A binder for this site on an archaeal Roadblock/LAMTOR2 domain-containing protein faces a mixed chemical problem. An exposed strand edge offers backbone hydrogen bonds, the neighboring helices present greasy side chains, and charged arginines border both.

Target sequence: MLLRGRWRGAADAGATDGAPATDWMRASFFPADGFRWPMRQQVLEEFAAAEGVVWAGILSREGFIHEAAGADSSNLEGVGSLAPAMLDAADALSSASERGTTTRVTALGTAGTLVCERLAPDWHLLVRLEPGANLGLLRITLSGCCDRLRELL

Starting minibinder: MRERRNPFEIEFPFSSKDGRVEIRLIDRDGTVETYSRELDDPVVFDNFEDLVLFFAIALKDLVEYLRR

The 68-residue binder lays its first strand along that edge and its helix across the greasy surface. Nothing was measured in a lab: all structures and effects are computer predictions. Each variant is built on and compared with the current lead, initially the starting design.

Q: Binder F8 touches target S94, R99 and T102, while binder V63 meets target A92 and L93. What do F8D and V63A do?

A: Predicted affinity is about the same, and neither is kept. D8 retains only backbone bonding to target T103, while A63 keeps valine's partners. Bulk seems dispensable at these positions.

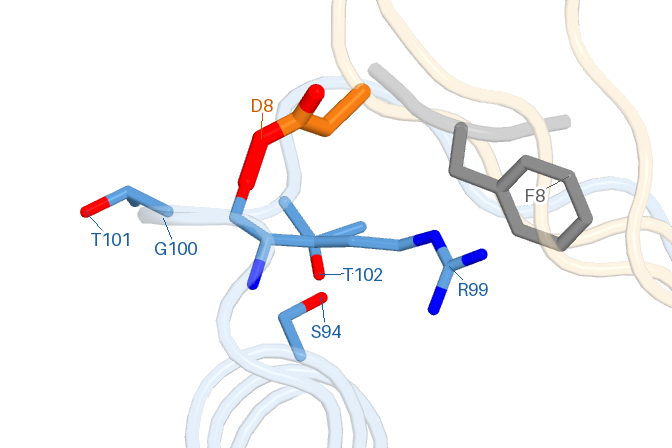
F8D beside target S94, R99 and T102, with the old side chain gray, the new orange and target residues blue. In every panel, a dashed line is a polar contact in that particular model; a bond that most other predictions lack is treated as absent in the text.

Q: Binder E33 forms a salt bridge with target R99. How does E33Y fare with V63F, beside target A92 and L93?

A: The variant is predicted to bind worse and cannot be placed reliably. Lost charge pairing or crowding could be responsible.

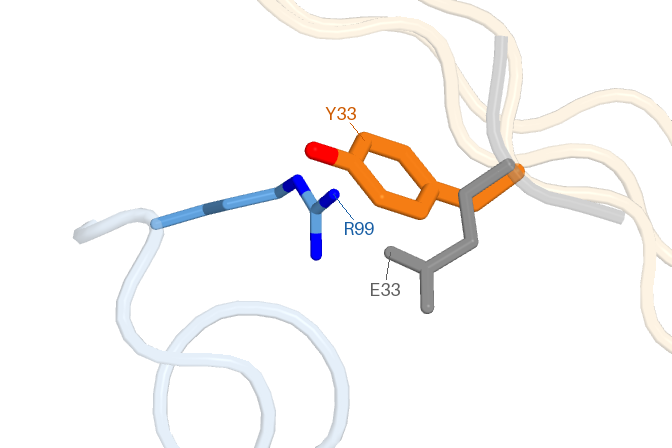
E33Y near target R99, overlaid on the earlier pose.

Q: Binder loop residue E3 has no steady target contact. Does E3K matter?

A: The predicted effect is positive, making this the current lead. K3 finds no lasting partner either, so contacts do not explain the gain.

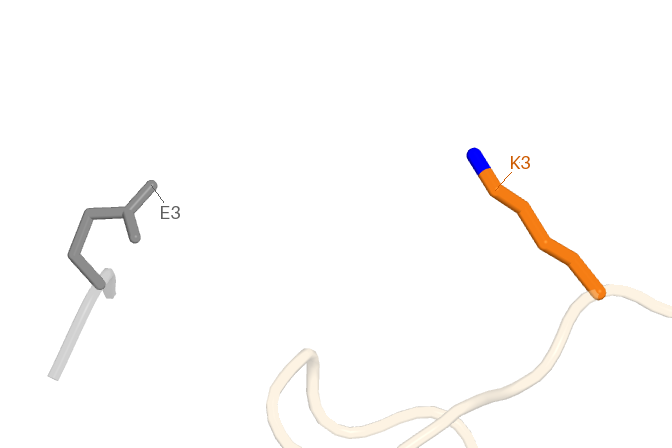
E3K, with the old binder overlaid on the new pose and no target residue nearby.

Q: Binder I10 nestles among target A90, L93 and T102, and binder L53 lies by target L82. What follows from I10E with L53V?

A: Predicted affinity is far lower, with no dependable pose. Burying a charge at position 10 is a plausible cause, though the changes are not separated.

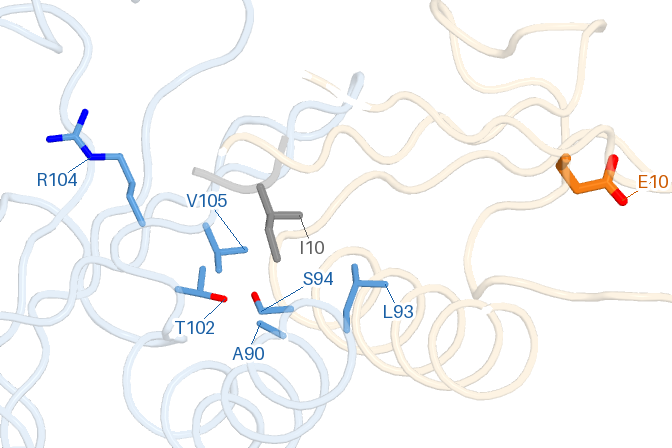
I10E among target A90, L93 and T102, overlaid on the earlier pose.

Q: What about I10V alone, in that same pocket?

A: It is predicted to bind far worse, and its placement is uncertain. Valine is just one carbon smaller, suggesting that the pocket needs close filling.

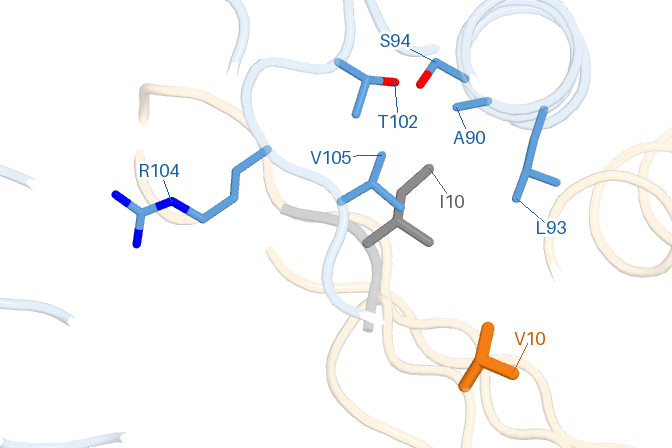
I10V among target A90, L93 and T102, overlaid on the earlier pose.

Q: On the binder helix, V63 rests against target A92 and L93. What does V63W do?

A: The predicted effect is strongly negative, and no reliable pose emerges. Alanine was tolerated here and both aromatic variants lost ground, so space is probably limited.

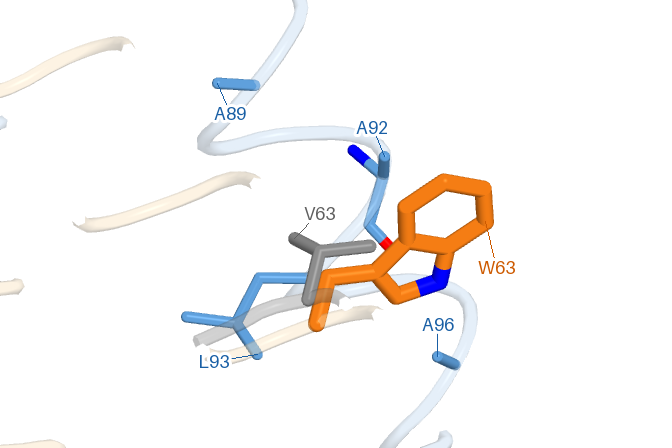
V63W beside target A89, A92, L93 and A96.

Q: Binder L25 touches target L93 and R99, and binder E49 touches target N75 and V79. How do L25E and E49L fare?

A: Predicted affinity is much lower. The pose shifts, with binder L49 meeting target L82. Binder E25 bonds to target S97 and R99 but still lies against L93, where shielding its charge from water may cost more than those bonds repay.

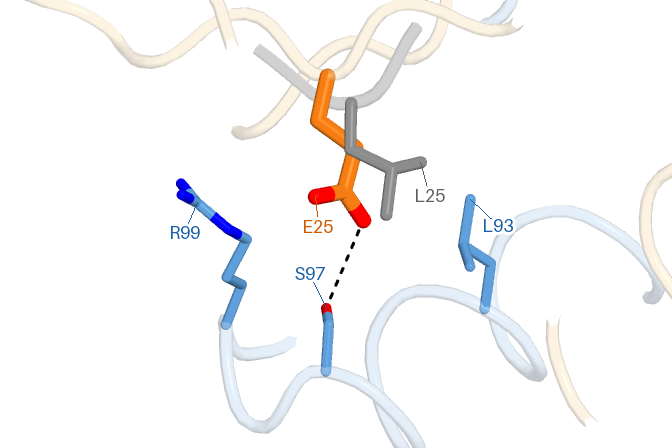
L25E beside target L93, S97 and R99.

Q: Binder E11 forms a salt bridge with target R139. What if E11M accompanies E49L, beside target N75 and V79?

A: This pair is predicted to bind better and becomes the current lead. Binder M11 contacts target L108, and binder L49 covers target N75, G78, V79 and L82. Nonpolar side chains probably suit these patches, though neither change earns credit alone.

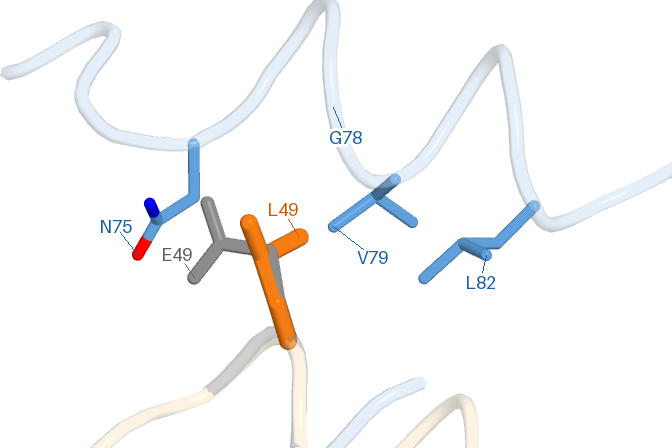
E49L near target N75, G78, V79 and L82, with the old binder overlaid on the new pose.

Q: Binder R5 has no steady partner, whereas binder Y65 leans on target W7 and hydrogen-bonds to its backbone. What do R5I and Y65I do?

A: The predicted effect is strongly negative. The pose moves, and neither isoleucine holds a target contact. Losing the tyrosine's grip may be the reason.

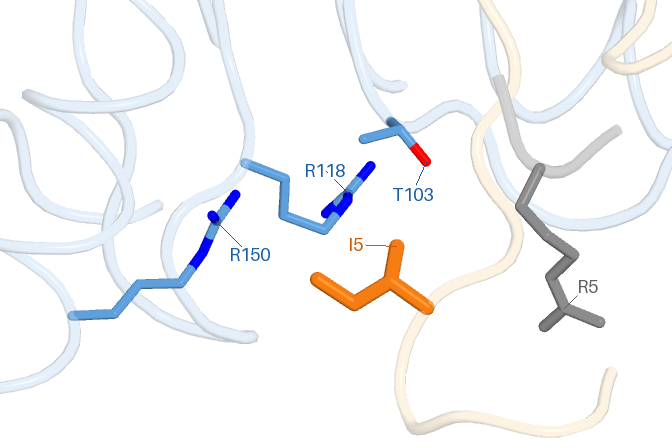
R5I near target T103, R118 and R150, with the old binder overlaid on the new pose.

Q: Binder loop residue L39 touches target L3, and binder L49 covers the patch around target V79. What comes of L39M with L49Q?

A: The variant is predicted to bind far worse. M39 keeps its partner, but Q49 retains only target L82, consistent with that patch preferring a nonpolar residue.

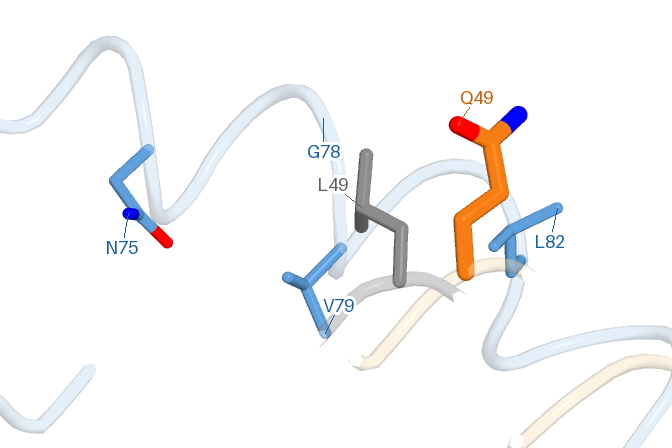
L49Q beside target N75, G78, V79 and L82.

Q: Binder helix residue K60 lies against target A89. How does K60Y fare?

A: Predicted affinity is lower. Tyrosine keeps that contact, but binder L49 loses target L82, so the ring may disturb how the helix sits.

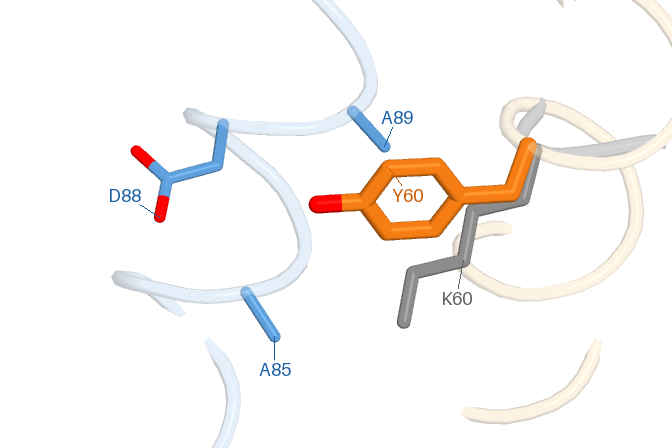
K60Y beside target A85, D88 and A89.

Q: Binder L53 only grazes target L82. What does L53R do?

A: Predicted binding is essentially unchanged, and the current lead stays. Arginine rests against target L82, perhaps using its hydrocarbon stem while its charge stays in water.

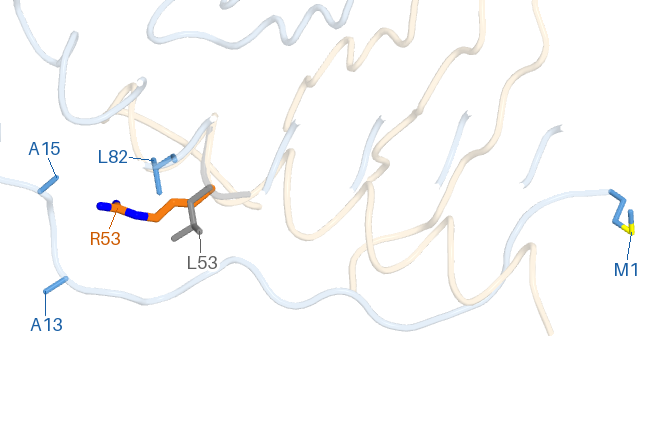
L53R near target M1, A13, A15 and L82.

Q: On the binder's third strand, V32 pairs its backbone with target D12, and binder Y35 touches target W7 and G9. What about V32G with Y35L?

A: Predicted affinity is far lower, with no trustworthy pose. Glycine may loosen the strand, or leucine may fail to replace the ring's contacts.

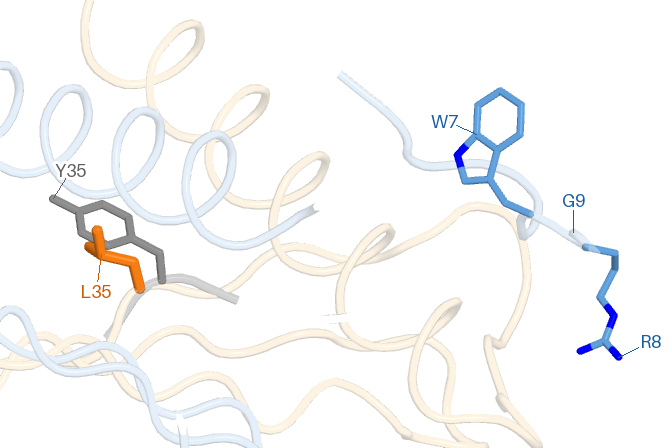
Y35L beside target W7, R8 and G9.

Q: Binder F12 touches target A107 and shares backbone hydrogen bonds with target T106 and L108. What happens when F12V joins L53R, beside target L82?

A: The predicted effect is positive, and both enter the current lead. V12 keeps those contacts, and R53 meets target L82. The pose shifts, bringing binder L51 onto target A111 and binder F55 onto target L108. Since L53R alone was neutral, the smaller, strand-favoring valine probably contributes, possibly in concert with arginine.

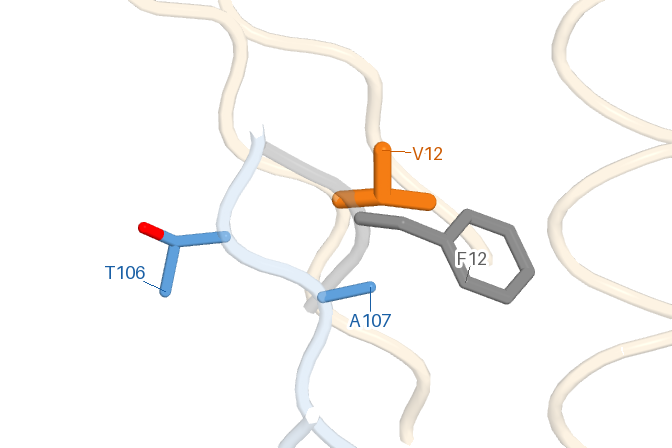
F12V beside target T106 and A107.

Q: Binder loop residue R4 lacks a steady target partner. Does R4G matter?

A: The predicted effect is neutral, and the change is dropped. Glycine also makes no lasting contact, as expected outside the interface.

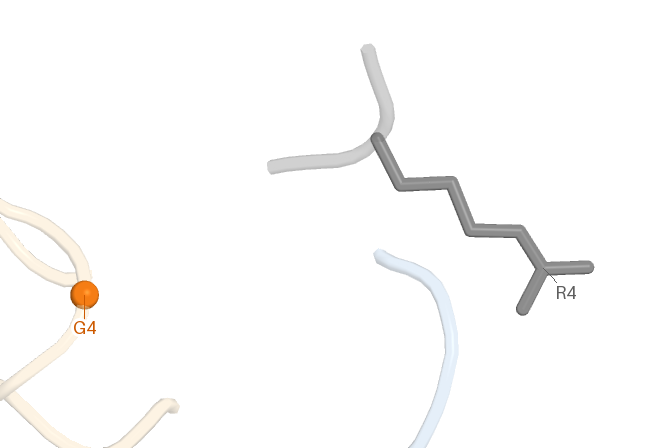
R4G, with the old binder overlaid on the new pose and no target residue nearby.

Q: Binder I10 still sits among target A90, L93 and T102, while binder K60 now just brushes target A89. How do I10V and K60Y fare together?

A: The pair is predicted to bind worse. Y60 contacts target A89, and V10 keeps its backbone bonds but loses target A90 and T102, suggesting an underfilled pocket.

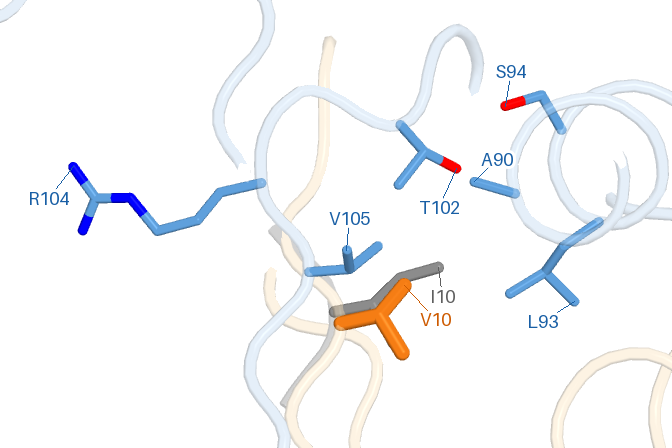
I10V among target A90, L93 and T102.

Q: And I10V alone, in that pocket on the current lead?

A: Predicted affinity is far lower. The pose shifts, and valine keeps its backbone bonds but loses target L93 and T102. Incomplete filling again seems likely. K60Y apparently softened the loss, although it hurt an earlier lead.

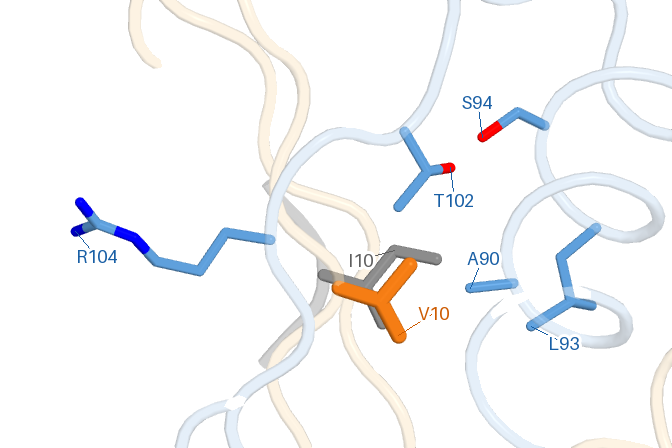
I10V beside target A90, L93, S94 and T102.

Q: Binder helix residue L51 touches target G109 and A111. What does L51M do?

A: The predicted effect is negative, so leucine stays. Methionine keeps both partners and adds target G112, so the contacts do not account for the loss.

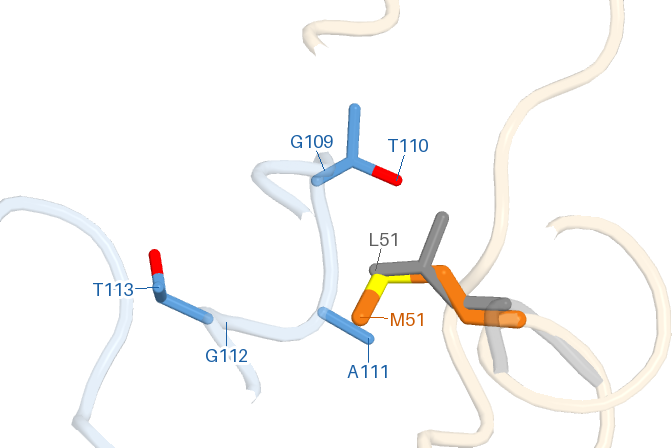
L51M beside target G109, A111 and G112.

The best design carries E3K, E11M, F12V, E49L and L53R, and is predicted to bind far better than the start.

Final sequence: MRKRRNPFEIMVPFSSKDGRVEIRLIDRDGTVETYSRELDDPVVFDNFLDLVRFFAIALKDLVEYLRR

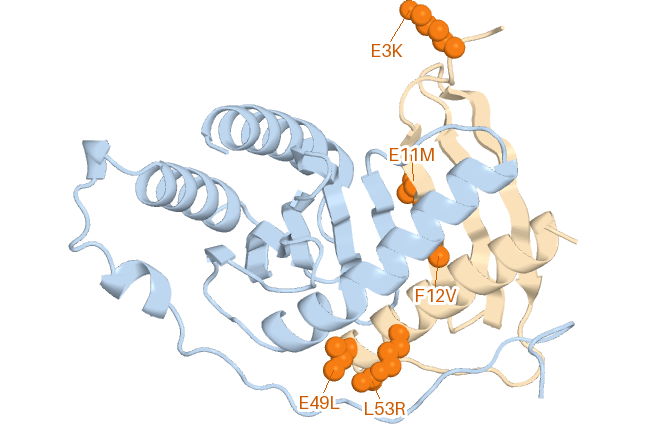
The final complex, with the target pale blue, the binder pale orange and side chains that differ from the start as orange spheres.

The predictions favor a binder strand whose residues 8, 10, 12 and 14 pair with the target backbone from T103 to L108. Position 10 calls for isoleucine to fill the pocket of target A90, L93 and T102, while methionine and compact valine suit binder positions 11 and 12.

On the binder helix, the favored design sets nonpolar F48, L49 and V52 around target V79, with binder L51 against target A111 and binder F55 against target A107. At the rim, binder E9 pairs with target R139, and binder D27 and E33 with target R99, though none of these salt bridges was tested alone. Lysine is preferred to glutamate at binder position 3, for reasons the contacts do not reveal.

The predictions argue against shortening binder I10, placing an aromatic ring at 63, or using methionine at 51 or tyrosine at 60. Less directly, paired changes warn against acids at binder positions 10 and 25, glutamine at 49, and disturbing binder V32, Y35 or Y65, which hold the target's N-terminal segment.